# Substitutions in a minibinder against a DUF3127 domain-containing protein

A tryptophan on a β-strand, with an arginine beside it, marks this binding site on a DUF3127 domain-containing protein. The starting design was a 79-residue minibinder that met it with two helices. The structures and effects on binding described here came from a prediction model and are presumably sensible estimates, but none was measured.

Target sequence: MSFEITGKLIVKYNTVQRSETFKTREFVIEKSDDINGRVINNYIKFQSVQDRTGIVDRFNEGENVKVYFNIKGTRWEKEGKVNYITNLDAWRMESVMAAPAPGADPMPNYNTPQTPAPGNDGGDDLPF

Starting binder: SEKRRELRELIALNRAAYRFSTRFDREGDRFFDRVRRAGLVNARTRRLYRAFMRTSNALHEFITDLQAEIFRLERELAQ

Structure prediction before any mutation:
Amino acid sequence: MSFEITGKLIVKYNTVQRSETFKTREFVIEKSDDINGRVINNYIKFQSVQDRTGIVDRFNEGENVKVYFNIKGTRWEKEGKVNYITNLDAWRMESVMAAPAPGADPMPNYNTPQTPAPGNDGGDDLPF
Amino acid sequence: SEKRRELRELIALNRAAYRFSTRFDREGDRFFDRVRRAGLVNARTRRLYRAFMRTSNALHEFITDLQAEIFRLERELAQ
Repeated sequence: MSFEITGKLIVKYNTVQRSETFKTREFVIEKSDDINGRVINNYIKFQSVQDRTGIVDRFNEGENVKVYFNIKGTRWEKEGKVNYITNLDAWRMESVMAAPAPGADPMPNYNTPQTPAPGNDGGDDLPF
Repeated sequence: SEKRRELRELIALNRAAYRFSTRFDREGDRFFDRVRRAGLVNARTRRLYRAFMRTSNALHEFITDLQAEIFRLERELAQ
């Protein structure tokens, strides 16, 4: 099941070679929300793997982006202790053409969700 | 030997799947950009775009699952 989020790319980490055949790359999105006149920031770390470690390359820190991701969970045991790790597996990224948005409502660019009703074909935020 | 051959075959398949997924994404993006420029954004073409996105994600999930199998075999052969 795939998810998506829009936010500001604030950190790109270097690619890490985990083994001969496995590499990962992490990056951070700042998600800012206005709740009762207060701006609340969330910092969300994503991980891309293998050939997807390059998807972040064409974006600069400070840009608004849309990230498509899966929620991945790993269970492993070390010294008799079981550990559970969740990663946000980022597999696709797109530019967001931010209007300098007086009015704060999502502008109708590609895929701005105006009506997030379930199953609504017209409500999805498509880059198209 | 047999496991090493299986490992090599899975690695080759994983690379092929990734190359296909990358082309699929690129060609789909190009096509839907043309649809947009032609003024044909509507409920029907948006549904088509969503089907494209679901297929793209399914390809990514397949690639990820295949990578997990590759890791399993690599660990077995390192024992």

On the binder's second helix, Ser56, Asn57 and His60 surrounded that tryptophan, target Trp91, while Gln67 and Phe71 rested against target Phe22. On its first helix, Asp25 and Asp29 formed salt bridges with target Arg92. Each candidate was made from the baseline, the best design so far, and compared with it.

## 1. F32I

The predicted effect of F32I was negative. Binder Phe32, on the first helix, had leaned against Phe128 at the target's C-terminus. Isoleucine is also hydrophobic but lacks the flat ring. The candidate could not be placed reliably, so the cause stayed unclear.

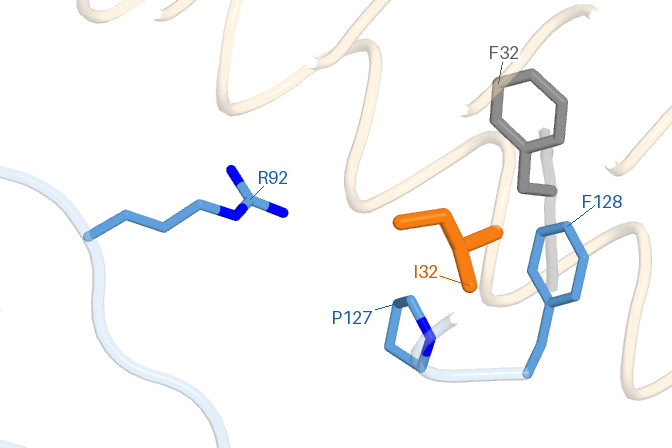
F32I near target Arg92, Pro127 and Phe128, with the old side chain gray, the new one orange and target residues blue. Throughout, dashed lines are the polar contacts of just the one model drawn; a bond that most other predictions lack is treated as absent in the text.

## 2. T45F

T45F had a neutral predicted effect and was not kept. Binder Thr45, on the second helix, had grazed target Phe128, and the larger phenylalanine found no lasting partner. The binder moved, bringing its His60 against target Asp89 without net benefit.

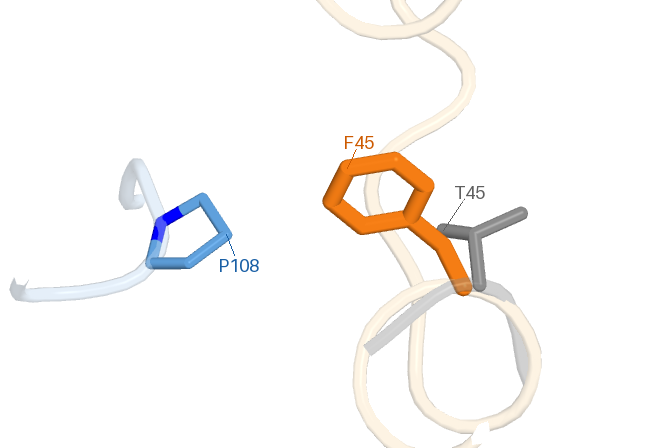
T45F near target Pro108, with the old binder overlaid on the new pose.

## 3. N14Q

For N14Q the predicted effect was positive, and this candidate became the baseline. Binder Asn14, on the first helix, had made no consistent contact. Glutamine, longer by a methylene, just reached target Gln50, and binder His60 gained a hydrogen bond to target Arg52. The extra reach may have suited this polar patch.

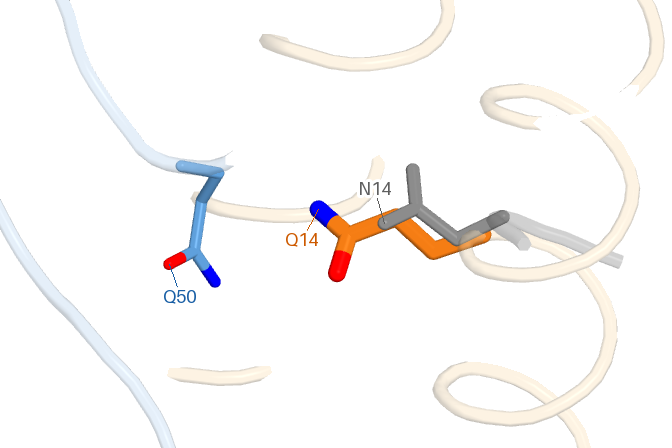
N14Q beside target Gln50.

## 4. D29P

D29P produced a strongly negative predicted effect. Binder Asp29 had paired with target Arg92, and the candidate had no dependable pose. Proline removes the charge and lacks the backbone NH that a helix uses for hydrogen bonding, so either change could have been responsible.

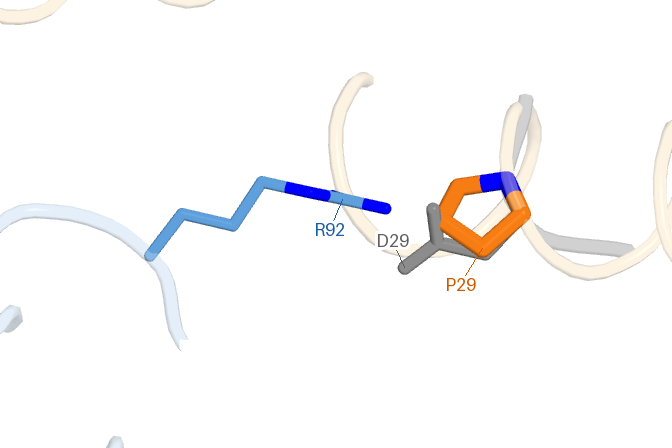
D29P overlaid on the earlier pose, beside target Arg92.

## 5. F32Y

With F32Y, the predicted effect was negative. Tyrosine lost the phenylalanine's contact with target Phe128, as did binder Val35, Val41 and Arg46 when the pose changed, although binder Met53 gained contact with target Trp91. The added hydroxyl may have fitted poorly into this largely nonpolar cluster.

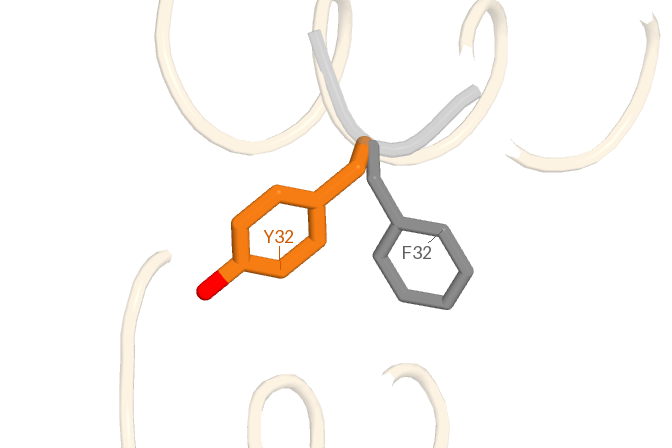
F32Y, with the old binder overlaid on the new pose and no target residue near enough to draw.

## 6. E6L

E6L had a positive predicted effect and was carried forward. Neither side chain, early in the first helix, engaged the target consistently, so local contacts did not explain the gain. The binder resettled: its Ile11 met target Thr21, and its Ser21 and Tyr49 hydrogen-bonded to target Asp51 and Arg92, respectively. Some contacts disappeared, including that of binder Ser56 with target Trp91.

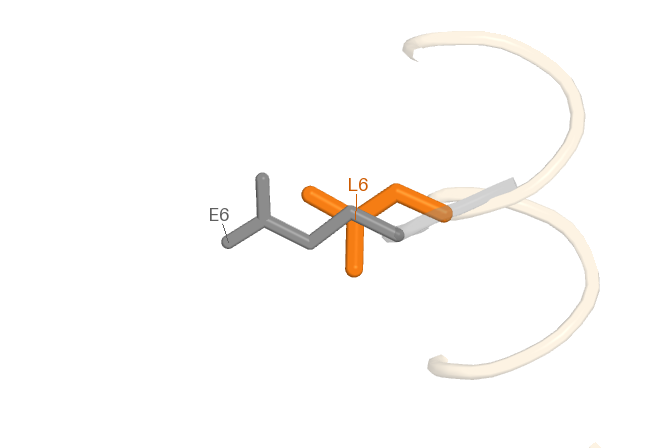
E6L, with no target residue close enough to show.

## 7. S56A

The predicted effect of S56A was strongly negative. Binder Ser56 had hydrogen-bonded to target Arg52, both through its side chain and by a backbone bond. Alanine lay against target Trp91 instead, and the contacts gained with E6L vanished as the binder moved. The hydroxyl probably helped to hold the baseline's orientation.

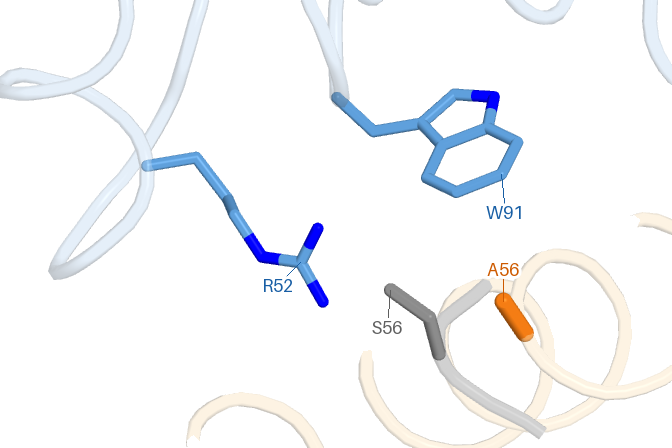
S56A with target Arg52 and Trp91.

## 8. S21G/Q67R

Together, S21G/Q67R had a large negative predicted effect. Binder Ser21 had hydrogen-bonded to target Asp51 and Arg52, and binder Gln67 to target Thr21 and Gln50. Glycine removes the hydroxyl and loosens helices, while arginine adds length and charge. No trustworthy pose emerged, and neither substitution could be singled out.

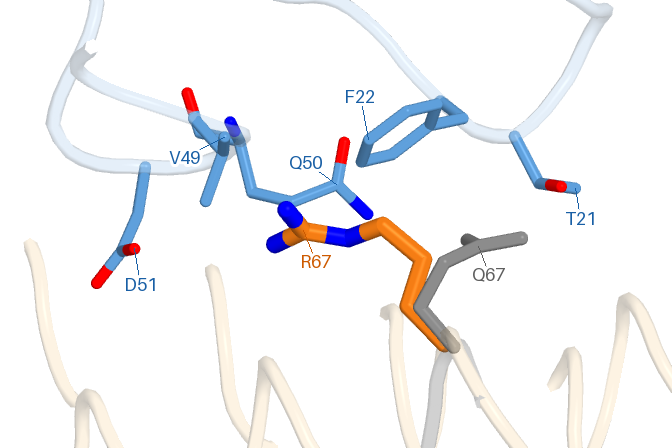
Q67R overlaid on the earlier pose, near target Thr21, Phe22 and Gln50.

## 9. R46G

R46G was negative in its predicted effect. Binder Arg46 had no stable contact in this baseline, and glycine only brushed target Phe128. The binder shifted, and its Tyr49 lost the hydrogen bond to target Arg92. Greater flexibility near the start of the second helix was a plausible cause.

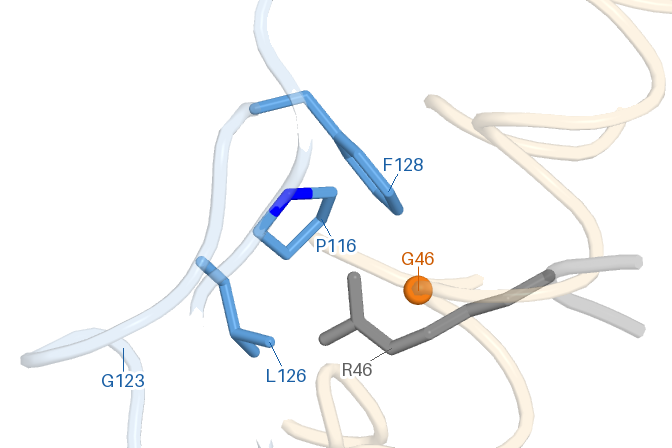
R46G with target Pro116, Gly123, Leu126 and Phe128.

## 10. T45M/N57S

For T45M/N57S, the predicted effect was sharply negative. Binder Thr45 had lacked a regular partner, whereas binder Asn57 had hydrogen-bonded to target Asn70 and rested on target Trp91. Serine may have been too short for both roles, but the pose was uncertain and methionine could also have contributed.

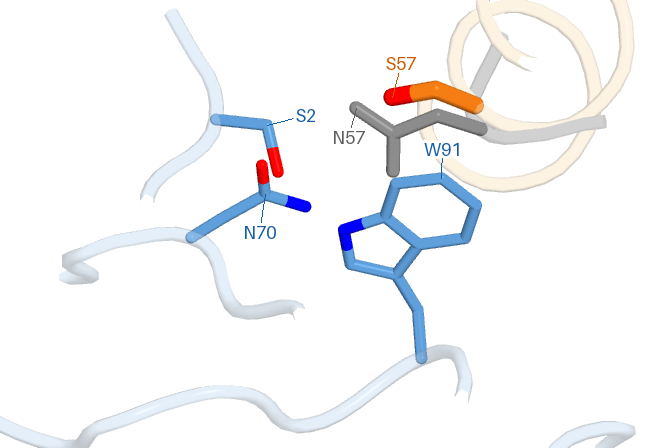
N57S overlaid on the earlier pose, with target Ser2, Asn70 and Trp91.

## 11. D29L/Q67L

A strongly negative predicted effect followed D29L/Q67L. Leucine could reproduce neither binder Asp29's salt bridge to target Arg92 nor binder Gln67's hydrogen bonds to target Thr21 and Gln50. Either loss might have mattered, though the candidate gave no reliable pose to examine.

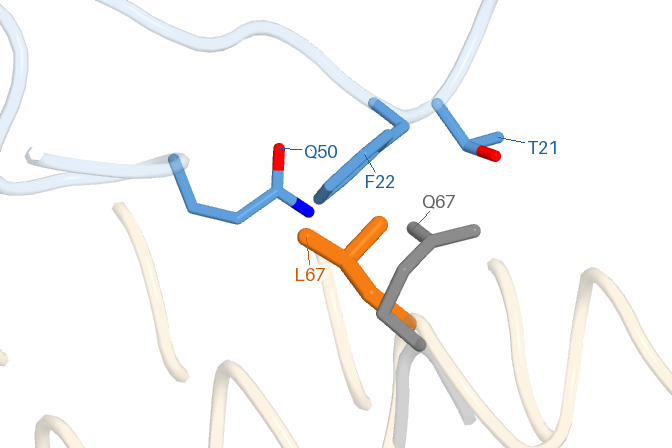
Q67L overlaid on the earlier pose, with target Thr21, Phe22 and Gln50.

## 12. F71L

The predicted effect of F71L was neutral, and the baseline stood. Binder Phe71, late in the second helix, had touched target Phe22. Leucine gave up that contact as the pose adjusted, suggesting that the aromatic pairing was dispensable.

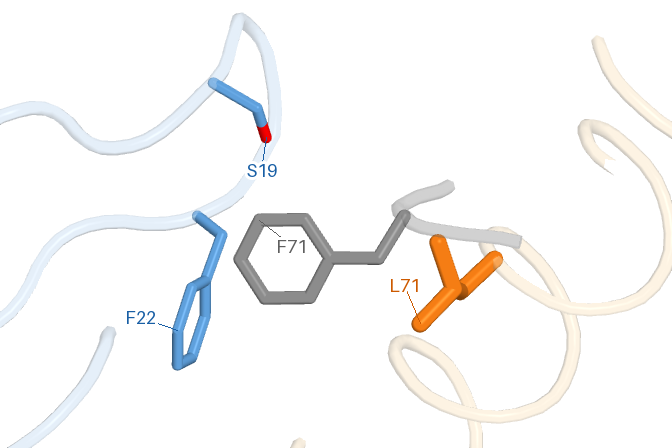
F71L near target Ser19 and Phe22.

## 13. I11K/N57S

I11K/N57S brought a large negative predicted effect. Lysine put a charge where binder Ile11 had met target Thr21, and serine removed the amide that had bonded to target Asn70. The binder's placement was unresolved. Both candidates containing N57S fared badly, which cast suspicion on it without isolating it.

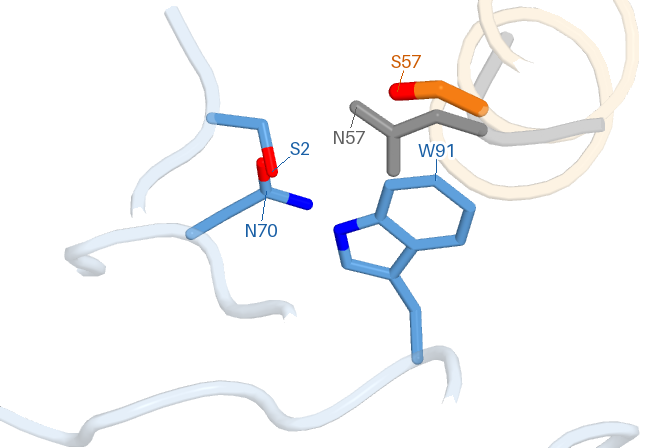
N57S near target Ser2, Asn70 and Trp91, superimposed on the earlier pose.

## 14. T64W

With T64W, the predicted effect was strongly negative. Binder Thr64, on the second helix, had only skimmed target Val49 and Lys72. Tryptophan pressed against both and against target Asp89, but binder Tyr18 and Ile63 left target Gln50, and binder His60 lost a hydrogen bond to target Asp51. The bulky ring seemingly levered the binder away from that patch.

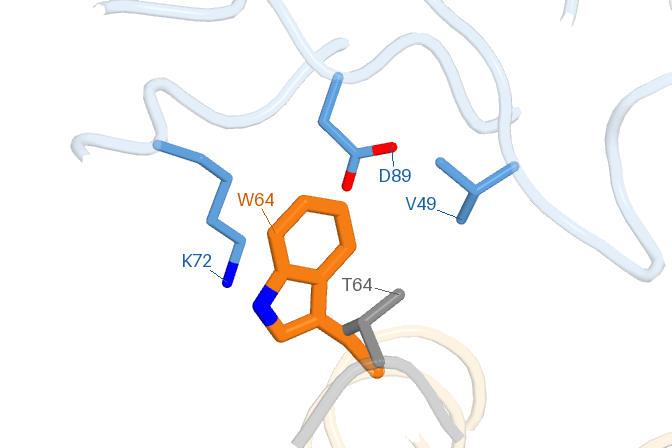
T64W with target Val49, Lys72 and Asp89.

## 15. Y18A/R50L

Y18A/R50L had a positive predicted effect, and both substitutions entered the baseline. Binder Tyr18, on the first helix, had contacted target Lys23, Gln50 and Asp51, of which alanine kept only Asp51. On the second helix, binder Arg50 had lacked a steady partner, while leucine lightly touched target Tyr110. Less bulk or less positive charge may have allowed a better fit as the binder moved, but the contacts, mostly losses, did not explain the gain.

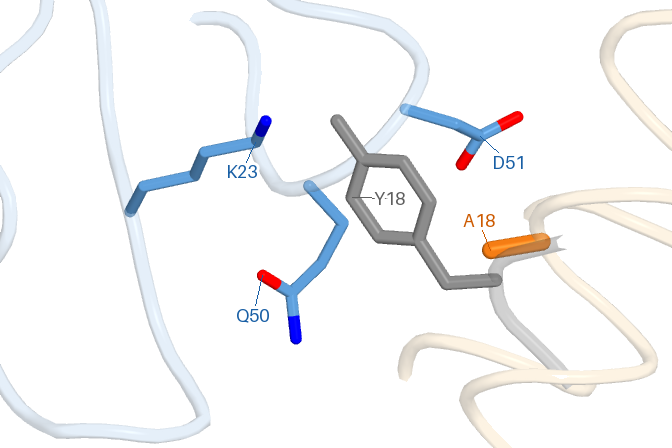
Y18A with target Lys23, Gln50 and Asp51.

## 16. F32V

F32V was neutral in its predicted effect and was not adopted. Binder Phe32 no longer held the target in this baseline. Valine reached target Pro127 and Phe128, and in the altered pose binder Asp29 gained a salt bridge to target Arg58. Added contacts alone did not make a better design.

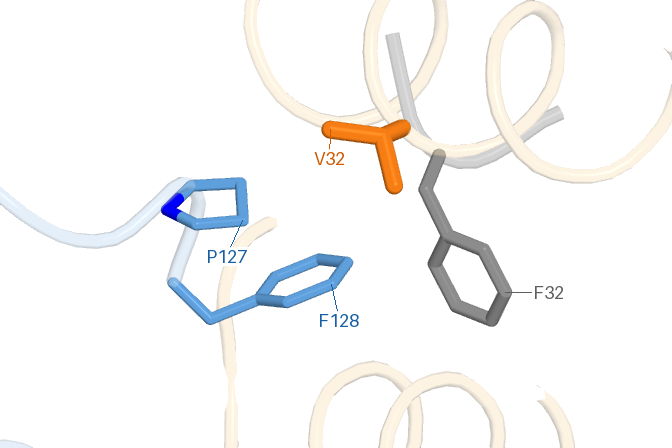
F32V beside target Pro127 and Phe128.

## 17. F71Y

For F71Y, the predicted effect was negative. Tyrosine lost the contact with target Phe22, but so had leucine, without penalty. The difference may have lain in the accompanying movement, which separated binder Gln14 from target Gln50 and binder Ala18 from target Asp51.

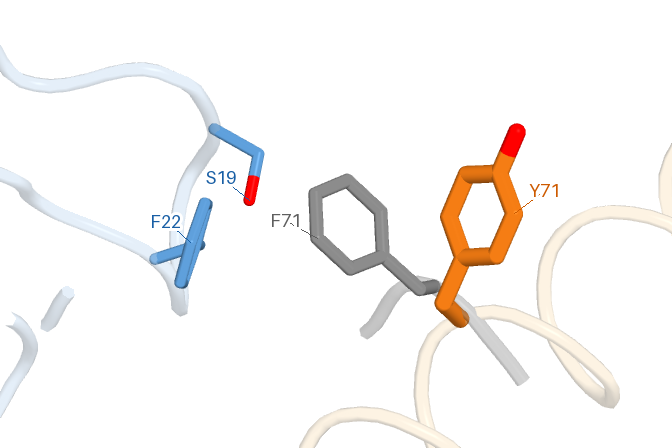
F71Y near target Ser19 and Phe22.

## The final design and what the target wants

The best design carried E6L/N14Q/Y18A/R50L. Their combined predicted effect relative to the start was strongly positive, and the interface was modelled with confidence.

Final binder: SEKRRLLRELIALQRAAARFSTRFDREGDRFFDRVRRAGLVNARTRRLYLAFMRTSNALHEFITDLQAEIFRLERELAQ

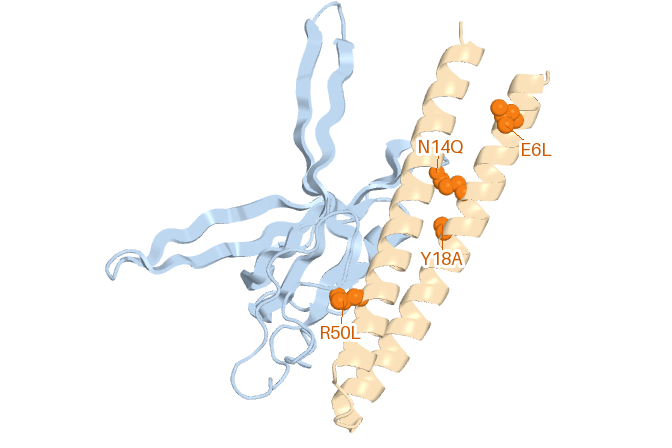
The whole final complex, with the target pale blue, the binder pale orange and side chains that differ from the start as orange spheres.

The predictions favored a binder that covered target Trp91 with Met53, Asn57 and His60 and surrounded that core with polar partners. Small hydroxyl side chains at binder positions 21 and 56 served target Arg52, with the clearest evidence at 56. Aspartates at binder positions 25 and 29 paired with target Arg52 and Arg92. Glutamines at binder positions 14 and 67 reached target Gln50, and the amide of binder Asn57 bonded to target Asn70.

Elsewhere on the binder, the predictions favored leucine at position 6 and the combination of Ala18 with Leu50. They tolerated valine at 32 and leucine at 71, but disfavored tyrosine at either and isoleucine at 32. They also argued against a bulky ring at 64, proline or glycine within the helices, and substitutions that stripped polar partners from target Arg52 and Arg92.